Designing a minibinder against the strand edges of a CsgH-like protein

How does a small protein hold on to a surface made largely of serine, threonine and glutamine? These side chains are well served by water and offer little hydrophobic area to bury. That is the problem at our site on the CsgH-like domain-containing protein from Pontibacter, and we approach it with a 64-residue minibinder. Every structure and binding effect here is a computed prediction, and none is an experimental finding.

The target sequence: MNLLLLMCLATIVFAGQQTQATPYDARIETEWQDGRLQISNVFENNSPGKANFTYKFRCSRQGRSGTSTTSQAGAFQAAPGQTVTLSQTTVSVSPADDLRLHLDVFRDGKPVATATYSSGQE

The starting binder: MNKFSLTVDYEHPDGTVERFEQEIEYDGKPVRIPVRIIFPDGSKLIIIIEIDENGLVNVTIEPE

In the starting model, binder strand 1 pairs through its backbone with target Thr67, Thr69, Ser71 and Ala73, while binder strand 5 pairs with target Gln88 and Thr90. Each mutant is built on, and compared with, the best design so far, which we call the reference.

1. D9E leaves predicted affinity essentially unchanged. Binder Asp9, in strand 1, hydrogen-bonds to target Thr69 backbone to backbone, and glutamate does the same. The extra methylene plays no part in that bond, which probably explains the indifference. The starting design remains our reference.

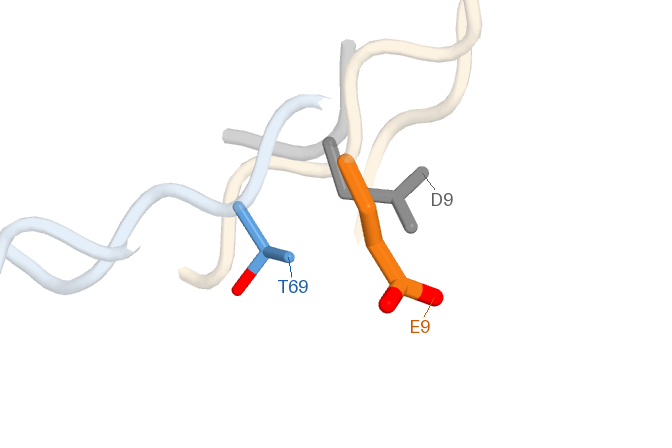
D9E beside target Thr69, with the old side chain in gray, the new one in orange and target residues in blue. Only one of the repeated predictions is pictured each time, with dashes for its possible hydrogen bonds; the text follows the consensus of the predictions, so the two can differ.

2. With N2S+F4L+L56P, the modelled interface deteriorates drastically. In the reference, binder Asn2 grazes target Ala75 from a loop, Phe4 in strand 1 rests on Gln72, and Leu56 in strand 5 rests on Thr85. The mutant has no reliable docked position, so we cannot describe new contacts. Losing an aromatic ring and putting proline into a strand are both plausible causes, but this mutant cannot separate them. We discard it.

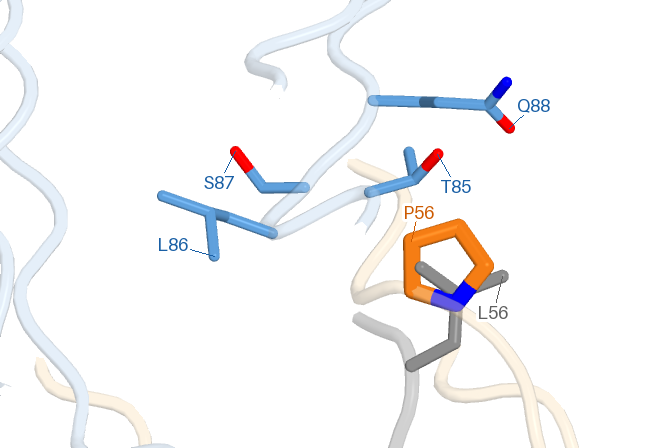
L56P with target Thr85, Leu86, Ser87 and Gln88.

3. P13Y is predicted to be tolerated, with no gain. Binder Pro13 sits in the loop after strand 1, against target Ser65 and Gly66. Tyrosine only brushes Ser65, while binder Glu11 picks up packing against Thr67. This target loop seems to offer a large ring little to settle into, and we keep the proline.

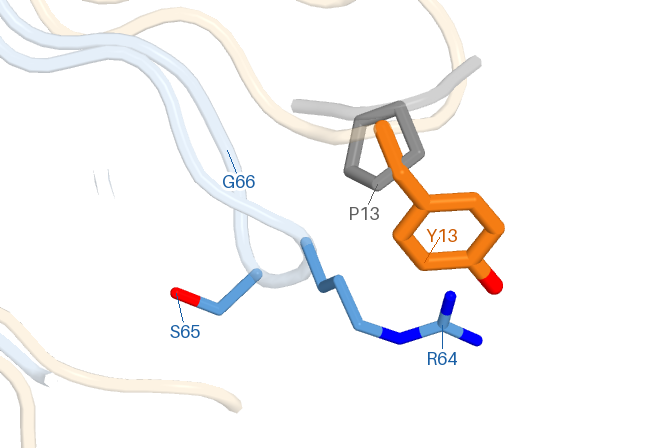
P13Y near target Arg64, Ser65 and Gly66.

4. Predicted affinity decreases with I61Y. Binder Ile61, in strand 5, packs against target Thr70 and pairs with the backbone of Thr90. Tyrosine preserves both interactions, adds a hydrogen bond to Thr70 and reaches Thr89. Elsewhere, however, binder Leu6 leaves target Gln72, and binder Asn58 loses its hydrogen bond to Gln88. The ring may fit poorly enough to shift its neighbours, so local gains need not help the whole interface. Isoleucine stays.

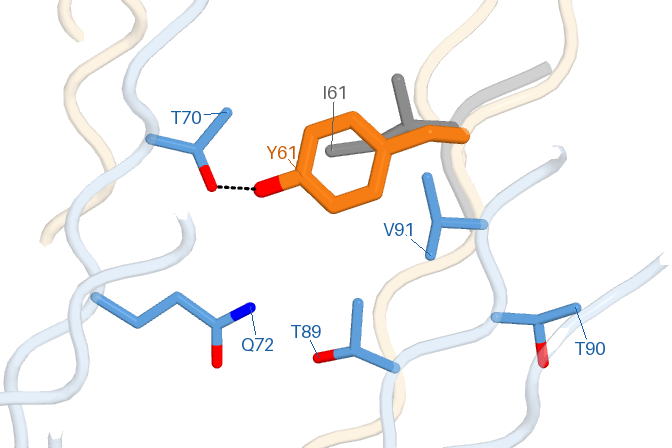
I61Y among target Thr70, Gln72, Thr89, Thr90 and Val91.

5. F4N makes the modelled interaction far weaker. Binder Phe4 lies against target Gln72, and with asparagine in its place the complex can no longer be modelled with confidence. This time a single mutation is responsible. A reasonable inference is that the broad, flat ring covers the glutamine side chain in a way that a small polar amide cannot. We retain Phe4.

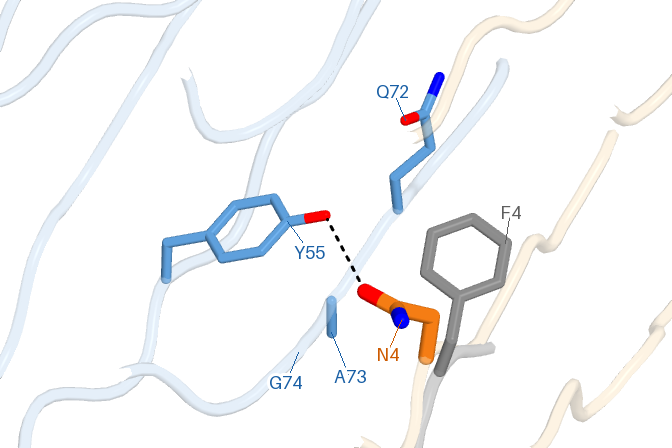
F4N with target Tyr55, Gln72, Ala73 and Gly74.

6. I61S ranks lower than the reference. Serine keeps the backbone pairing with target Thr90 and extends it to Ser92, but gives up the packing on Thr70. The binder's Leu6 contact with Gln72 and its Asn58 bond to Gln88 disappear, just as they do with tyrosine. Since a larger and a smaller polar residue both do harm, the position appears to suit a medium-sized aliphatic side chain, and we leave it alone.

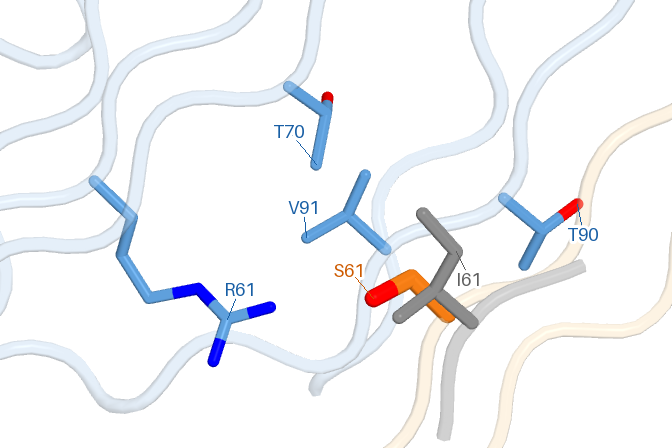
I61S with target Arg61, Thr70, Thr90 and Val91.

7. For E11K+P13L+V57I, the ranking hardly moves. Binder residue 11 keeps its backbone bond to target Thr67 despite the charge reversal. Leu13 touches Ser65 but, unlike proline, misses Gly66. In strand 5, Ile57 reproduces valine's packing on Ser87 and pairing with Gln88. That same target glutamine gains contact with binder Leu56 and loses its bond to Asn58. The strand pairing survives these exchanges, and none is carried forward.

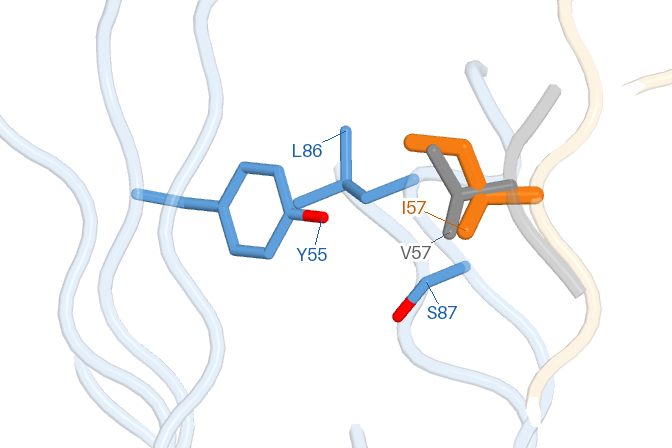
V57I next to target Tyr55, Leu86 and Ser87.

8. The modelled interface improves with T60I+P63Q. Both mutations lie in binder strand 5. Ile60, like the threonine before it, makes only glancing contact with target Thr90. Pro63 simply rests against target Ser92, whereas Gln63 hydrogen-bonds to it through the binder backbone. Binder Val59 also gains packing on Thr89, and Asn58 loses its bond to Gln88. Replacing proline frees a backbone NH, and isoleucine favors strands, so either mutation could help. The pair becomes our new reference.

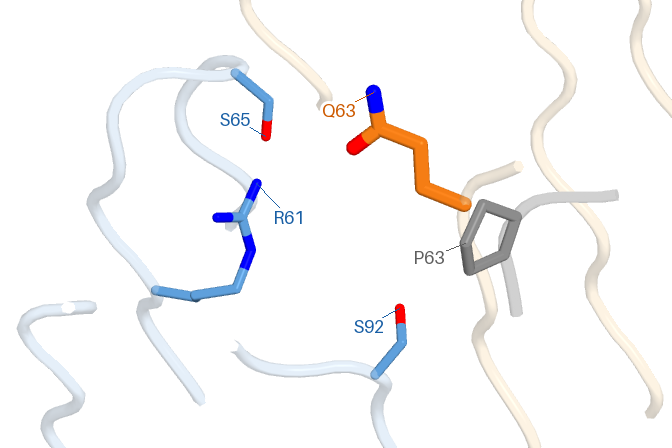
P63Q with target Arg61, Ser65 and Ser92.

9. E62I increases predicted affinity. Binder Glu62, in strand 5, forms a salt bridge with target Arg36. Isoleucine instead packs against Arg36 and Ser92, while the contact between binder Val59 and Thr89 drops out. Why might giving up a salt bridge pay? An exposed ion pair competes with water and often contributes little, whereas a branched hydrocarbon can cover arginine's methylene groups and support the strand conformation. We add Ile62 to the reference.

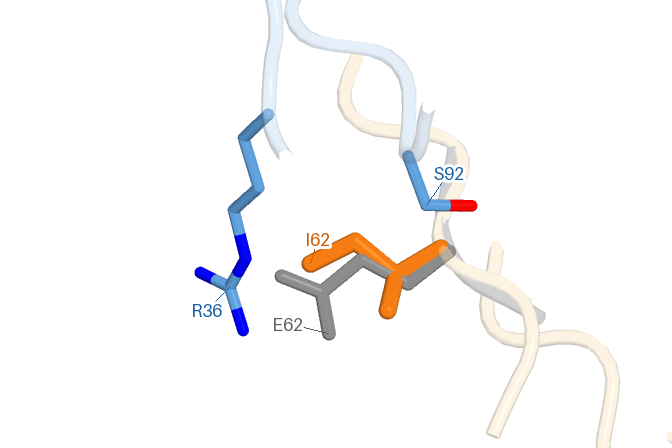
E62I beside target Arg36 and Ser92.

10. D9E, now on this updated reference, makes no appreciable difference to the ranking. Either acid at binder position 9 pairs with target Thr69 through the main chain. The changes in strand 5 have apparently not altered what this position needs, and Asp9 remains.

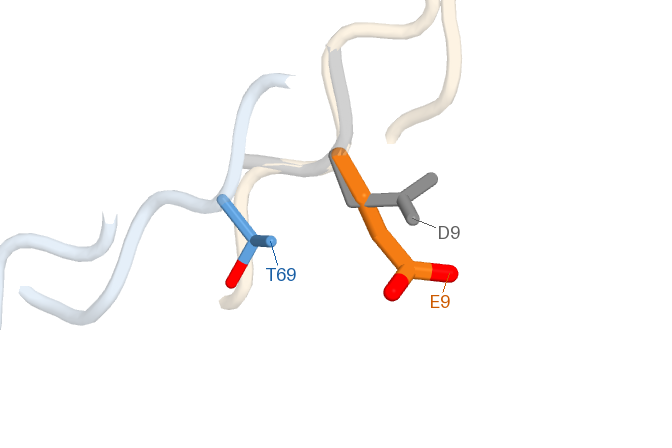
D9E next to target Thr69.

11. T7S+D9E+P34I ranks about level with the reference. In binder strand 1, Ser7 and Glu9 maintain the backbone bonds to target Ser71 and Thr69. Position 34, in binder strand 3, has no persistent contact with the target as either proline or isoleucine. Binder Val59 regains its packing on Thr89 without a clear benefit, so we pass over this combination.

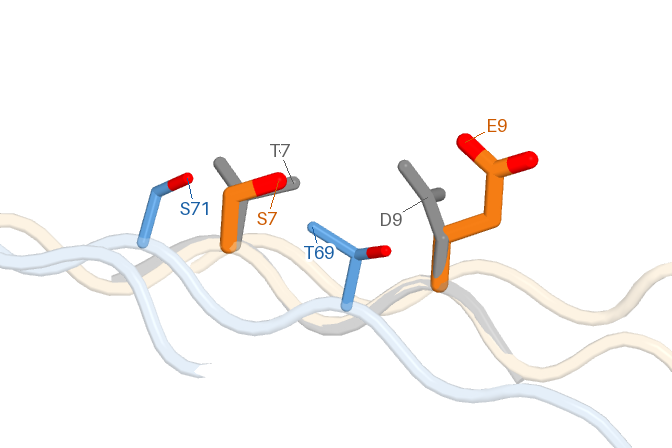
T7S+D9E alongside target Thr69 and Ser71.

12. With Y10Q+P13R+Q63L, the modelled interaction is about as strong as before. Binder Tyr10, in strand 1, bonds to the backbone of target Ser65 and packs on Gly66 and Ser68; glutamine merely skims that region. Binder Gln63, which in the current reference also bonds to target Arg61 and Ser65, gives way to a leucine that keeps only the backbone bond to Ser92. Meanwhile, Arg13 trades proline's Gly66 contact for packing on target Arg64 and a bond to its backbone, still touching Ser65. Perhaps this offsets the losses, or perhaps the lost bonds matter little. The reference stands.

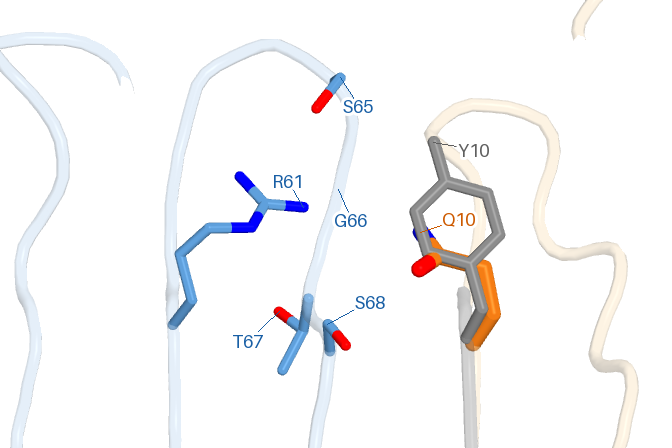
Y10Q with target Arg61, Ser65, Gly66, Thr67 and Ser68.

13. K3F+Y10F+N58T brings no real change in predicted affinity. At the start of binder strand 1, Lys3 hardly reaches target Ala73, Gly74 and Ala75, while Phe3 packs along them and pairs with the Ala75 backbone. Phe10 stays on Ser68 but loses tyrosine's bond to Ser65 and its contact with Gly66. Position 58 remains marginal near Gln88, and binder Val59 picks up Thr89. A gain at one end of strand 1 may balance a loss at the other. We keep none of these mutations.

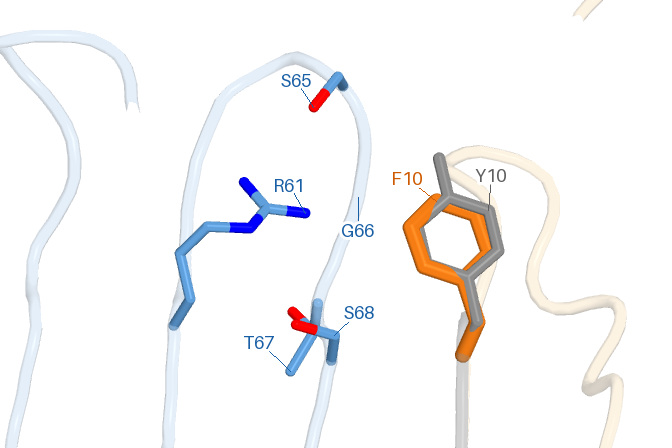
Y10F with target Arg61, Ser65, Gly66, Thr67 and Ser68.

14. L6F+E11P is predicted to be damaging. In strand 1, Phe6 extends leucine's contact with target Gln72 to Thr70. Pro11 touches Thr67, but the backbone bond that Glu11 makes there is gone, and binder Tyr10 and Pro13 lose packing on the Ser65–Gly66 loop. New contacts from binder Ile61 to Thr89 and Gln63 to Ser68 do not compensate. Proline has no amide hydrogen to donate, which makes it the natural suspect, although the added bulk at position 6 may contribute. Both mutations are dropped.

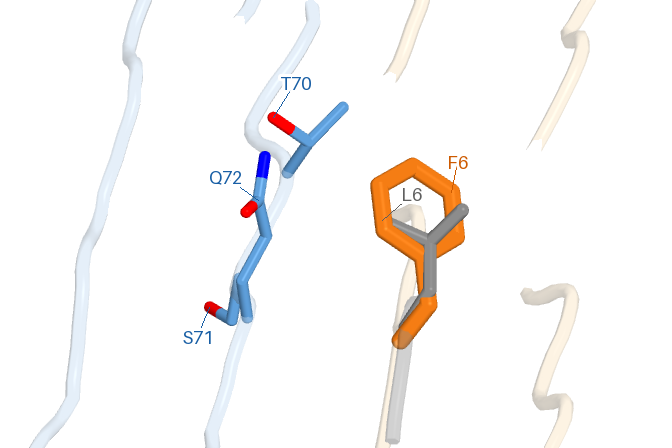
L6F against target Thr70, Ser71 and Gln72.

15. The modelled interface is neither better nor worse with E11G+L56F+I60V. Even glycine at binder position 11 preserves the backbone bond to target Thr67. Phe56 spreads beyond leucine's Thr85 contact to Ser87 and Gln88, while Val60 only grazes Thr90, on which Ile60 packs in the current reference. Binder Tyr10 loses Ser65 and Gly66, and Val59 exchanges Gln72 for Thr89. The wider reach of the ring brings no net reward in this company, so the reference is unchanged.

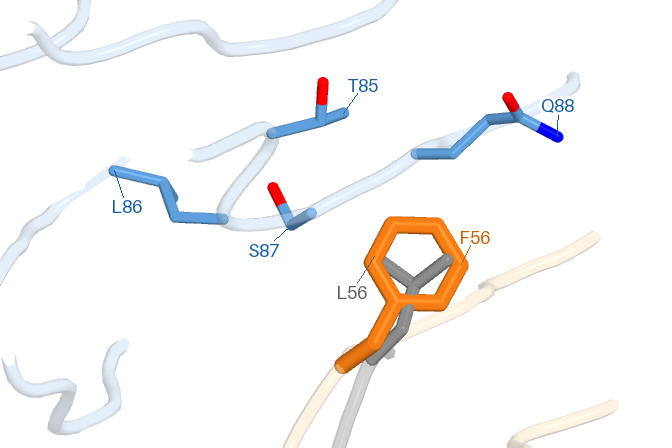
L56F along target Thr85, Leu86, Ser87 and Gln88.

16. T7S by itself ranks much the same as the reference. Removing a methyl group from binder Thr7 leaves its backbone pairing with target Ser71 intact. As at position 9, the main chain seems to do the work. Threonine is retained.

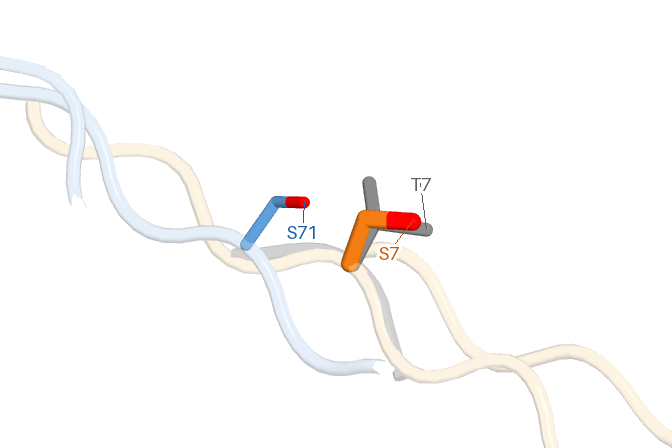
T7S beside target Ser71.

17. Predicted affinity holds steady for T7S+D9E. The binder's backbone bonds to target Ser71 and Thr69 persist, and Val59 again gains packing on Thr89. These conservative mutations are neutral together as well as separately, and we do not adopt the pair.

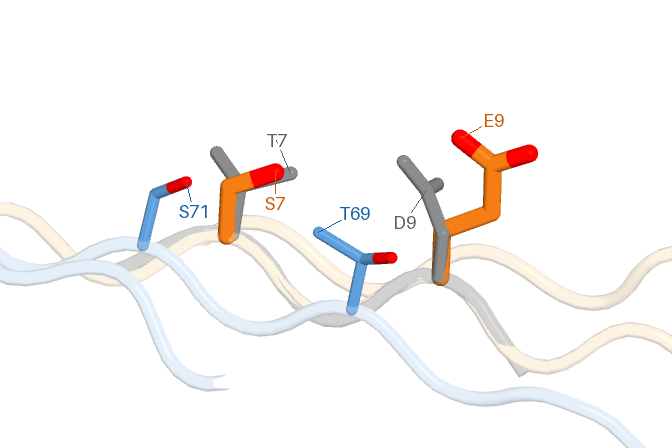
T7S+D9E with target Thr69 and Ser71.

18. D9E+E18K+P34I makes the modelled interaction stronger. Glu9 keeps the usual backbone bond to target Thr69. Binder positions 18 and 34, in strands 2 and 3, have no lasting target contact before or after. Binder Val59 gains Thr89, but it also does so in several neutral mutants, so the contacts do not explain this result. An effect on the binder's fold or overall charge is possible. E18K is the one new ingredient, but it is never tested alone, and all three mutations enter the reference together.

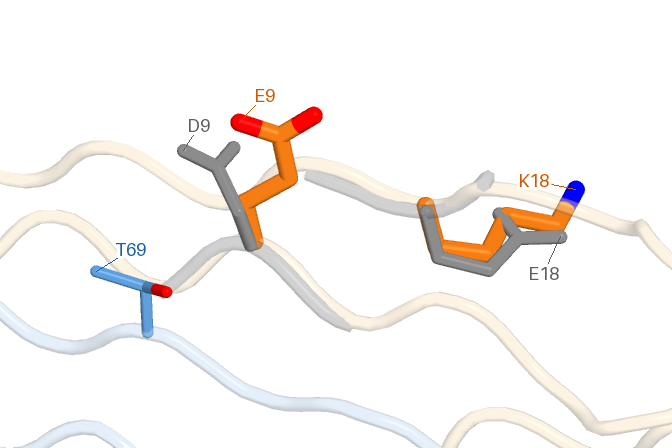
D9E+E18K, with target Thr69 drawn.

19. With F4L, predicted affinity decreases. Binder Phe4 packs on target Gln72, whereas leucine makes only faint contact with Tyr55, Gln72 and Ala73. Binder Ile61 gains Val91, and Val59 loses Thr89. Taken with the more severe result for asparagine, this suggests that hydrophobicity alone is insufficient here and that the size and flat face of the ring matter. Phenylalanine stays.

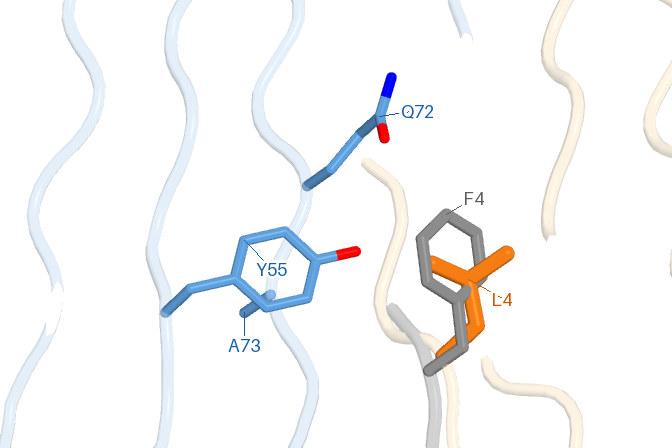
F4L with target Tyr55, Gln72 and Ala73.

The best design overall is therefore mutant 18, which carries D9E+E18K+P34I+T60I+E62I+P63Q relative to the start. It ranks far higher than the starting binder, and its interface is modelled with confidence.

Its sequence: MNKFSLTVEYEHPDGTVKRFEQEIEYDGKPVRIIVRIIFPDGSKLIIIIEIDENGLVNVIIIQE

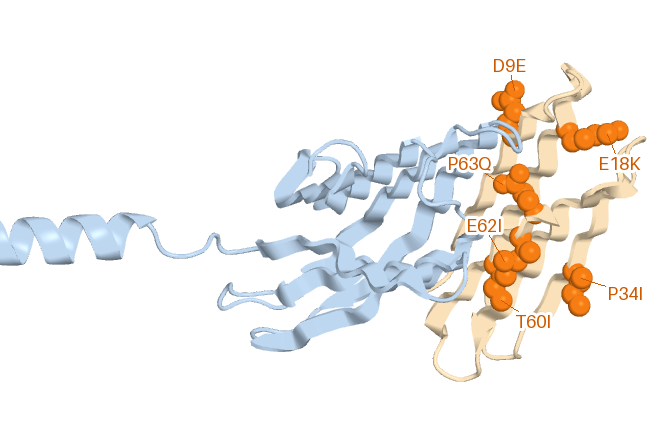
The final complex, with the target in pale blue, the binder in pale orange and the side chains that differ from the start as orange spheres.

So what does this target want? The predictions favor a binder that pairs with both strand edges, using binder residues 5, 7, 9 and 11 along target Ala73 to Thr67, and residues 57, 59 and 61 along Gln88 to Ser92. Positions 7, 9 and 11 accept some side-chain variation as long as that pairing survives. The clearest side-chain preferences are an aromatic ring at binder position 4, over target Gln72, and a medium-sized branched aliphatic residue at position 61, against Thr70. Binder Leu6, Val8 and Val59 complete the packing over those same target residues.

At the end of strand 5, the models prefer isoleucine to glutamate at position 62, beside target Arg36, and they favor Ile60 together with Gln63, whose backbone bonds to Ser92. Contacts from binder positions 10 and 13 to the target loop appear more negotiable. The predictions argue against shrinking Phe4, against tyrosine or serine at position 61 and, less certainly, against proline within the pairing strands. On this polar surface, they favor intact backbone pairing and well-fitted nonpolar packing over simply adding hydrogen bonds.